Fitting an antibody to an arginine-rich face of a MerR-type domain

An arginine on a loop between helices reaches toward both antibody chains at this site. It belongs to the target, a bacterial HTH MerR-type domain-containing protein. All structures and binding outcomes here are computed, and none is measured.

Target: MYAGGVLKRINGLTYDRLTYFVRAGYVRPKKIKRESLYYNDFSEEDVQLIKRAWRFISHHNVRTRAAFKRARKEGEDKQLSLNLR

Starting antibody Fv: VH: EVQLQQFGAELVKPGASVKISCKASGYTFTGYDMDWVKQSHGKSLEWIGDIFPSDDKTVYNQKFKGKATLTVDKSSSTAYMELRSLTSEDTAIYYCARDNGKALDHWGQGTSVTVSS VL: DIVMTQSPSSLSVSAGEKVTMSCKSSQSLLYKGNGKNYLAWYQQKPGQPPKLLISGASTRESGVPDRFTGSGSGTDFTLTISSVQAEDLAVYYCQNYDDNPFTFGAGTKLELK

Backbone model:
Amino acid sequence: MYAGGVLKRINGLTYDRLTYFVRAGYVRPKKIKRESLYYNDFSEEDVQLIKRAWRFISHHNVRTRAAFKRARKEGEDKQLSLNLR
Amino acid sequence: EVQLQQFGAELVKPGASVKISCKASGYTFTGYDMDWVKQSHGKSLEWIGDIFPSDDKTVYNQKFKGKATLTVDKSSSTAYMELRSLTSEDTAIYYCARDNGKALDHWGQGTSVTVSS
Amino acid sequence: DIVMTQSPSSLSVSAGEKVTMSCKSSQSLLYKGNGKNYLAWYQQKPGQPPKLLISGASTRESGVPDRFTGSGSGTDFTLTISSVQAEDLAVYYCQNYDDNPFTFGAGTKLELK
């Protein structure tokens, strides 16, 4: 999923924010080269991570690194709960 | 060339407010956080907060909530910090700094705020 | 808040000597998502703003001489100057780059004998 698709799925997220998350190293999408241009291809896991982190940033005024740290932990806890079923 | 321009000095009375500016150039203003840092007497550095210009979202150090208000004017690529209800404890140098998501990679020259009766 | 503890508070050395200074954080600065430490070092000369030297604990900023080396991980970090020059006289600050708010160490002042 490219940046345009990610922005459609996450309300209030701007292209500049998404670019910042990648530049800062908080999300590492697959890089795809097409006709001398590089594109970020975000996995479903990337999108869910960004969505959880954006909720912390936008609704709880959490800084970016702490937001992604919490977003990863929340994803791990959710997966652990599913595994216990 | 990334530049952050601040003016050098403000002399203000206790109880007043001051609004200091940081004019950015040489980069995409909306793509980076702008952070504000206080330095008392050329010693400790204290982070005040930041603002992301593309969406105006702010994060404040709890210590500075109610003291500092961060805003931006995207059309002029200028960040502002307003300090209110000034006391002698607010006497310091205040820096703006560009935040690249890993560190504060470019700093303004600082604005010296002196609060005296 | 993450407490950043720098030692020593000051150093007095001769030009050409090797200098090592310590920065310890009260919590790990390692981000498991990419394996990087969110720790920065700044140099501040008298009458100047801080200048970024190193990000990610070990990545030199463009234009920073290679005599400056950052190392360490987790909670323990070191800045080394391999051969001190007169222009290196400054206070050196480490900074946690985490959201509990950003905090700085008290600094290590470097002086020449």

That arginine is R63. Numbering runs sequentially along each chain, and residues not labelled heavy-chain or light-chain are the target's. Each step alters the incumbent, the best design so far, and is judged against it.

Step 1. Light-chain Y31 in CDR-L1 lies against Y26, R65, F68 and K69 and hydrogen-bonds to R72, while light-chain Y97 in CDR-L3 hydrogen-bonds to R63. What do Y31→H and Y97→W do together?

Prediction: They are severely damaging, and the model cannot place the antibody reliably. Histidine may cover too little surface, or tryptophan may crowd R63.

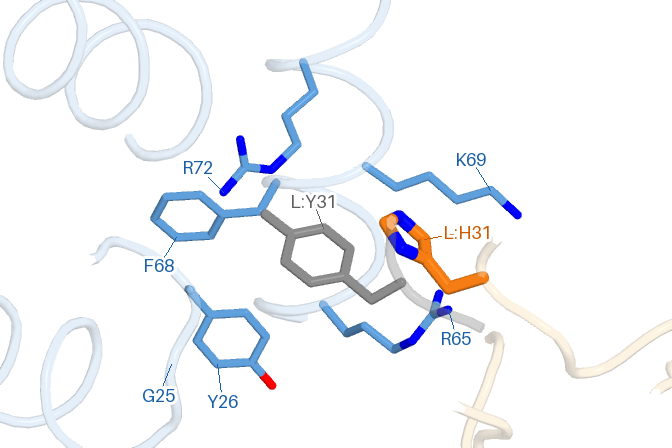
Light-chain Y31→H near Y26, F68 and R72, with the old side chain gray, the new one orange and target residues blue. These views use one predicted model apiece and draw its polar contacts as dashes; the text follows the consensus of the predictions, so the two can differ.

Step 2. Heavy-chain D50 in CDR-H2 forms a salt bridge with R63. How does the longer acid of D50→E fare?

Prediction: It is tolerated, without gain. Glutamate still touches R63, but its salt bridge and that of heavy-chain D99 disappear. The contacts do not explain why this costs so little.

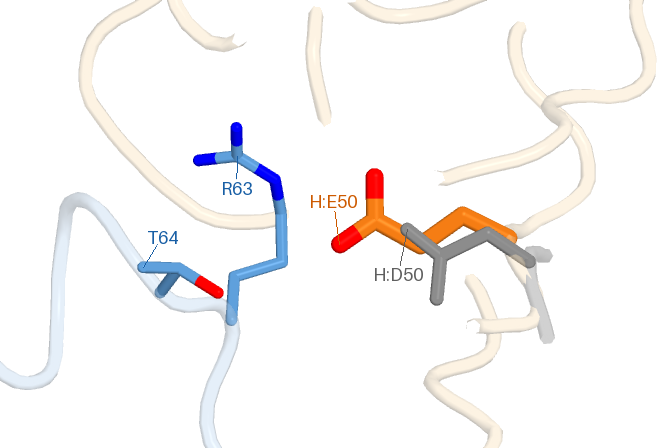
Heavy-chain D50→E beside R63 and T64.

Step 3. The backbone of heavy-chain G101 in CDR-H3 hydrogen-bonds to Y20 and Y26. What if G101→I accompanies heavy-chain D50→Y, which replaces that same partner of R63?

Prediction: Expect a far weaker binder. No dependable pose emerges, perhaps because both changes add bulk in tight spaces.

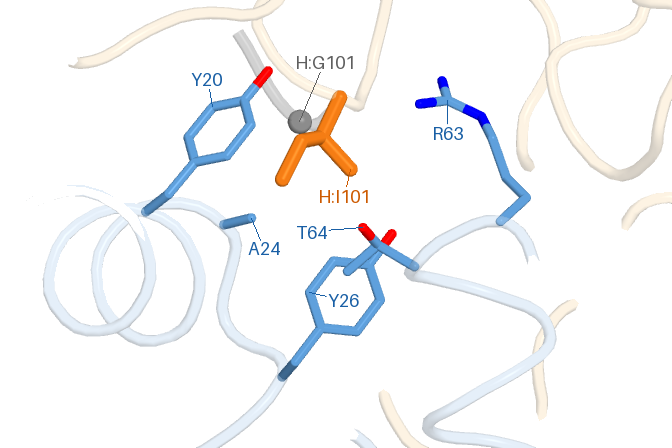
Heavy-chain G101→I among Y20, A24 and Y26.

Step 4. Heavy-chain F52 in CDR-H2 rests on D16, R17 and Y20, and light-chain D98 in CDR-L3 pairs with R65. What follows from F52→R with D98→L?

Prediction: Binding is greatly impaired, and the pose is uncertain. Adding a positive charge and removing a negative one probably suits this basic surface poorly.

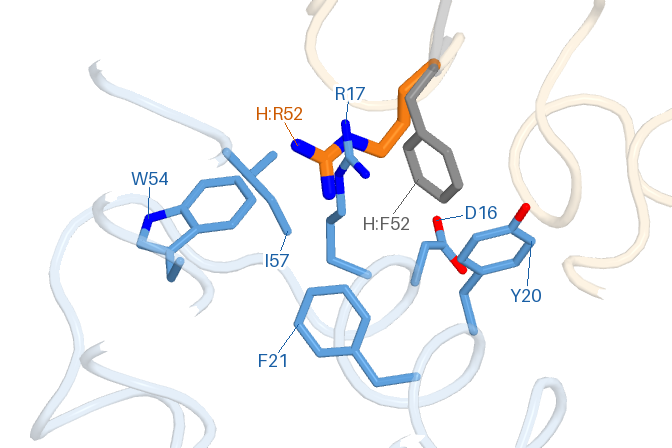
Heavy-chain F52→R near D16, R17 and Y20, with the variant overlaid on the earlier pose.

Step 5. Heavy-chain N100 in CDR-H3 grazes Y20, R23 and A24, and light-chain Y97 hydrogen-bonds to R63. What about N100→D with Y97→E?

Prediction: The pair is advantageous and enters the incumbent. Heavy-chain D100 gains a backbone hydrogen bond to R23, and light-chain G33 gains one to R28. Light-chain E97 only brushes Y26, and heavy-chain D99 loses its bond to Y20. Extra negative charge plausibly helps, though neither change is tested alone.

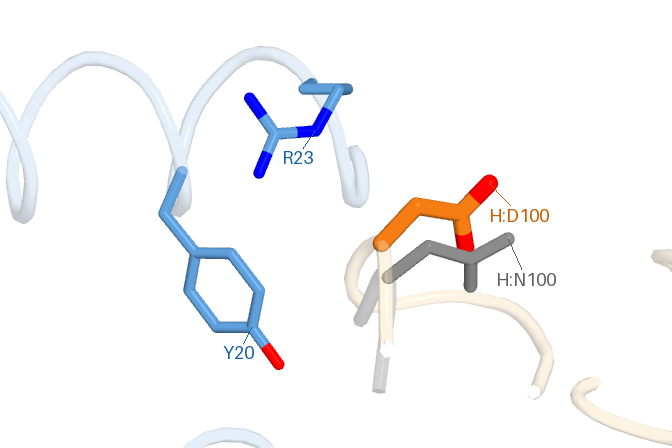
Heavy-chain N100→D beside Y20 and R23.

Step 6. Heavy-chain T28 in CDR-H1 just reaches D16. Does T28→I matter?

Prediction: Binding is essentially unchanged, so threonine stays. Isoleucine is equally distant, suggesting a peripheral position.

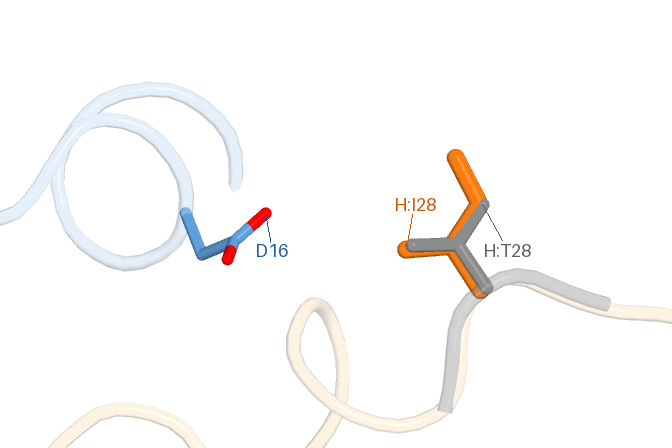
Heavy-chain T28→I near D16.

Step 7. Heavy-chain D33 in CDR-H1 hydrogen-bonds to Y20. What happens when D33→G removes its side chain?

Prediction: This improves binding and is carried forward. Glycine hardly meets Y20, but heavy-chain D99 recovers its hydrogen bond to that tyrosine, and heavy-chain S54 settles against T14. The two aspartates may have been competing for Y20.

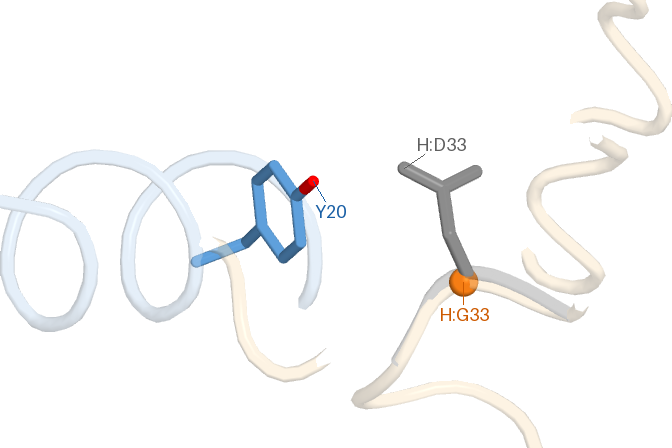
Heavy-chain D33→G beside Y20.

Step 8. Light-chain K36 in CDR-L1 skims the like-charged R28. What does K36→I do?

Prediction: It is tolerated but not adopted. Isoleucine makes no lasting contact, and any repulsion it relieves was probably minor.

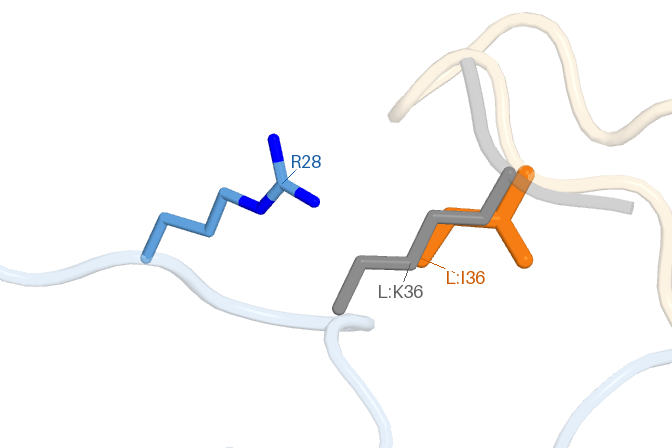
Light-chain K36→I near R28.

Step 9. Heavy-chain K57 in CDR-H2 leans on W54 and S58. Light-chain N34 in CDR-L1 touches R28 and hydrogen-bonds to the G25 backbone. How do K57→W and N34→R fare?

Prediction: Together they hurt badly. Tryptophan keeps the lysine's contacts and arginine keeps the G25 bond, but its charge now sits near R28 and R72. Repulsion may explain why light-chain Y31 and Y38 lose touch with Y26.

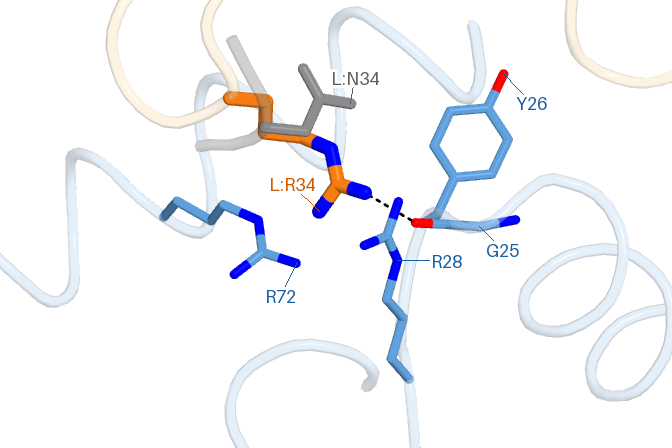
Light-chain N34→R near G25, R28 and R72, with the old binder overlaid on the new pose.

Step 10. Heavy-chain T30 in CDR-H1 hydrogen-bonds to D16. Light-chain Y38 in CDR-L1 bonds to the A24 backbone and contacts Y26 and R65. What comes of T30→I with Y38→K?

Prediction: The result is a weaker binder. Isoleucine touches D16 but cannot hydrogen-bond through its side chain. Lysine preserves the tyrosine's contacts while putting positive charge by R65. Either could be responsible.

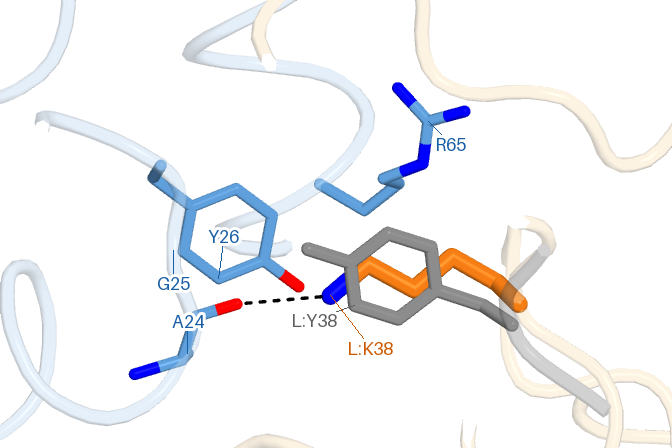
Light-chain Y38→K among A24, Y26 and R65.

Step 11. Heavy-chain G101 now lightly touches Y20, A24 and Y26, while light-chain L29 in CDR-L1 has no persistent contact. What do G101→F and L29→I bring?

Prediction: They impair binding sharply. Phenylalanine meets Y20 and bonds to Y26 through the backbone, and isoleucine grazes R65. Heavy-chain D99, however, loses its bond to Y20. As in step 3, bulk replacing this glycine is a suspect.

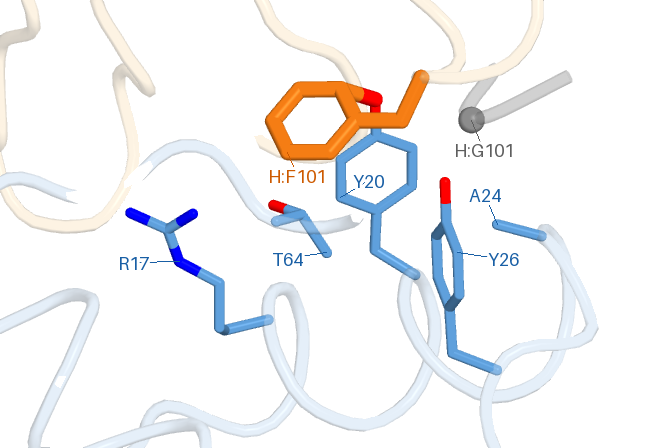
Heavy-chain G101→F among Y20, A24 and Y26.

Step 12. Heavy-chain K57 still lies against W54 and S58. How does K57→Q alone compare?

Prediction: It neither helps nor hurts, and lysine remains. Glutamine keeps only S58, while light-chain Y31 gains a hydrogen bond to R72. Positive charge seems unnecessary here.

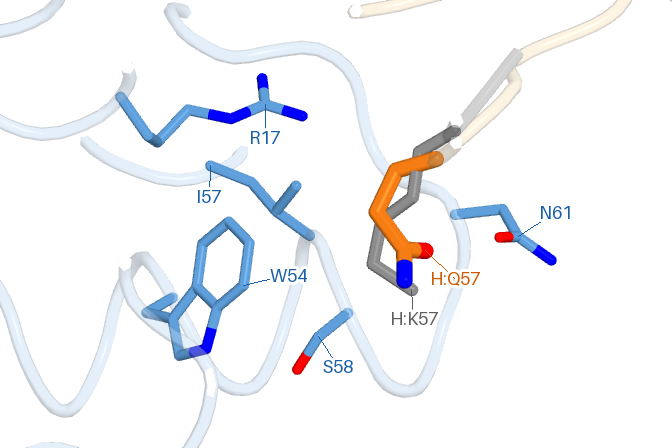
Heavy-chain K57→Q near W54 and S58.

Step 13. Heavy-chain T30 hydrogen-bonds to D16, and heavy-chain D99 in CDR-H3 to Y20. What if T30→Y and D99→F make both aromatic?

Prediction: The pair is highly damaging. Each ring touches the old partner without the hydrogen bond, suggesting that packing is a poor substitute at one or both positions.

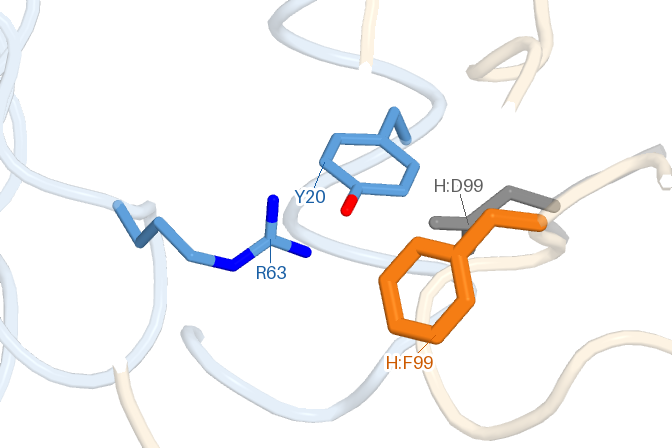
Heavy-chain D99→F near Y20 and R63.

Step 14. Light-chain F102 in CDR-L3 rests against R63, and light-chain L29 has no stable partner. What does F102→L with L29→I yield?

Prediction: A stronger binder, which becomes the incumbent. Leucine retains the R63 contact, isoleucine's backbone bonds to R65, and light-chain E97 now forms a salt bridge with R63. The smaller leucine may make room for that pairing, though the credit cannot be divided.

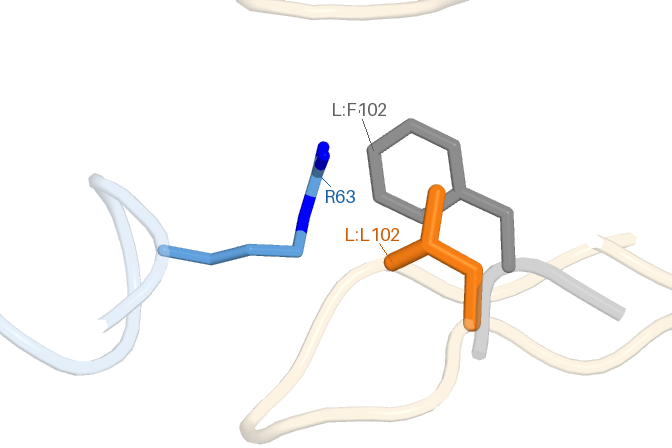
Light-chain F102→L beside R63.

Step 15. Heavy-chain D99 now bonds to Y20 and pairs with R63. Light-chain D99 in CDR-L3 touches A66 and pairs with R70. What about heavy-chain D99→P with light-chain D99→H?

Prediction: These changes hurt. Proline only skims Y20 and histidine only skims R63, while heavy-chain D35 also loses its salt bridge to R63. Lost charge pairing is the likely cost.

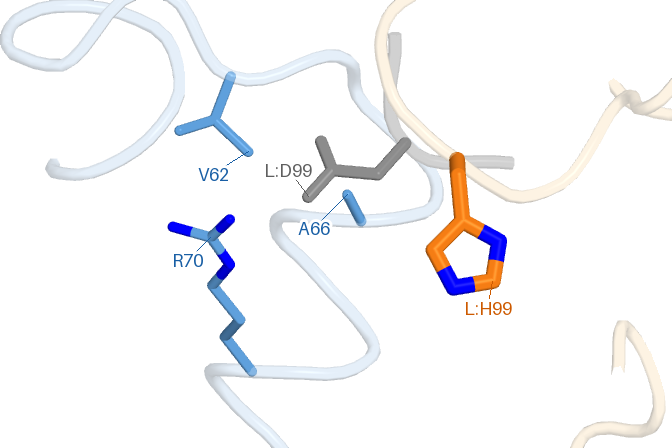
Light-chain D99→H near V62, A66 and R70.

Step 16. Heavy-chain Y32 in CDR-H1 lies against R23, and heavy-chain F52 spans D16, R17 and Y20. How do Y32→W and F52→D fare?

Prediction: Expect a much weaker binder. Tryptophan keeps R23 and aspartate gains a salt bridge to R17, but the ring's contacts with D16 and Y20 vanish. Heavy-chain S54 and D55 lose packing too. With step 4, this suggests that neither charge replaces the ring.

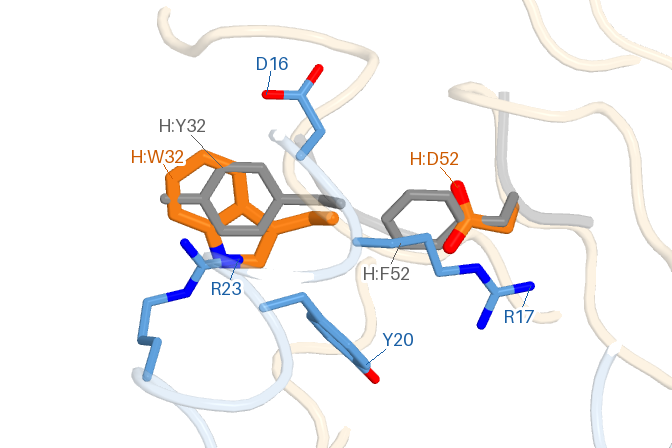
Heavy-chain F52→D and Y32→W near D16, R17, Y20 and R23.

Step 17. Heavy-chain D50 pairs with R63, and light-chain N34 bonds to the G25 backbone. What do D50→Y and N34→W do?

Prediction: They are strongly damaging. Tyrosine touches R63 and hydrogen-bonds to T64, while tryptophan bonds to the Y26 backbone and contacts Y26 and R72. Yet the salt bridges from heavy-chain D50, heavy-chain D35 and light-chain D99 are lost, so the added bulk may disturb charge pairing.

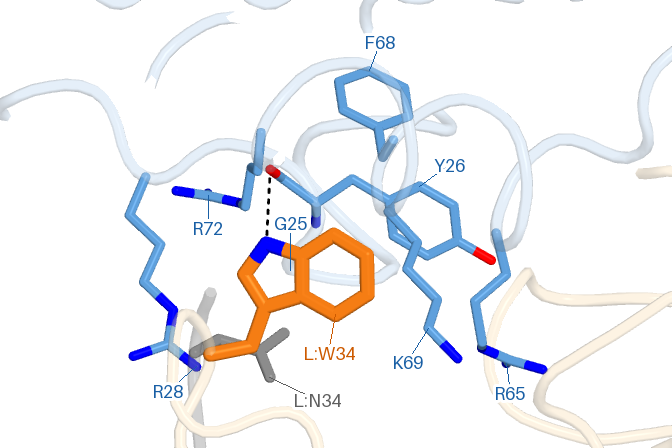
Light-chain N34→W near G25, Y26 and R72.

The best design comes from step 14 and carries heavy-chain D33→G and N100→D with light-chain L29→I, Y97→E and F102→L. It is predicted to bind far better than the start, with a confidently modelled interface.

Final design: VH: EVQLQQFGAELVKPGASVKISCKASGYTFTGYGMDWVKQSHGKSLEWIGDIFPSDDKTVYNQKFKGKATLTVDKSSSTAYMELRSLTSEDTAIYYCARDDGKALDHWGQGTSVTVSS VL: DIVMTQSPSSLSVSAGEKVTMSCKSSQSILYKGNGKNYLAWYQQKPGQPPKLLISGASTRESGVPDRFTGSGSGTDFTLTISSVQAEDLAVYYCQNEDDNPLTFGAGTKLELK

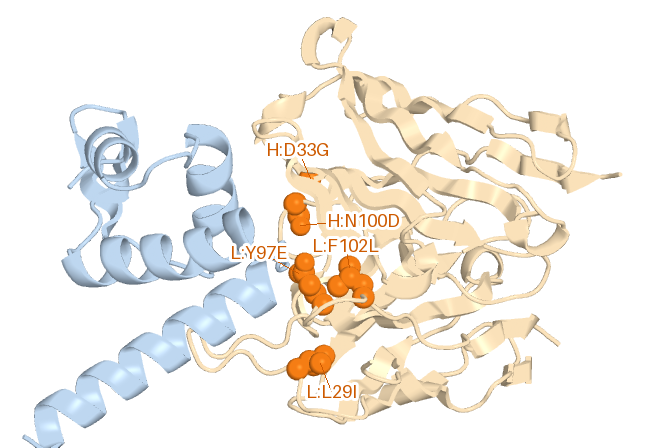
The final complex, with the target pale blue, the binder pale orange and side chains differing from the start as orange spheres.

The predictions favor acids facing this target's basic residues. Heavy-chain D35, D50 and D99 and light-chain E97 surround R63, with light-chain L102 alongside. Heavy-chain D55 meets R17, light-chain D98 meets R65 and K69, and light-chain D99 meets R70.

They also favor keeping rings at heavy-chain F52, over D16, R17 and Y20, and at light-chain Y31 and Y38, around Y26. Small polar side chains suit heavy-chain 30 and light-chain 34, and glycine suits heavy-chain 33 and 101 near Y20. Heavy-chain 28 and 57 and light-chain 36 allow some variation.

Avoid new positive charge near the arginines, bulk at heavy-chain 50 or 101, and trading the heavy-chain F52 ring for a charge. These cautions rest on paired changes, so they are inferences about each position.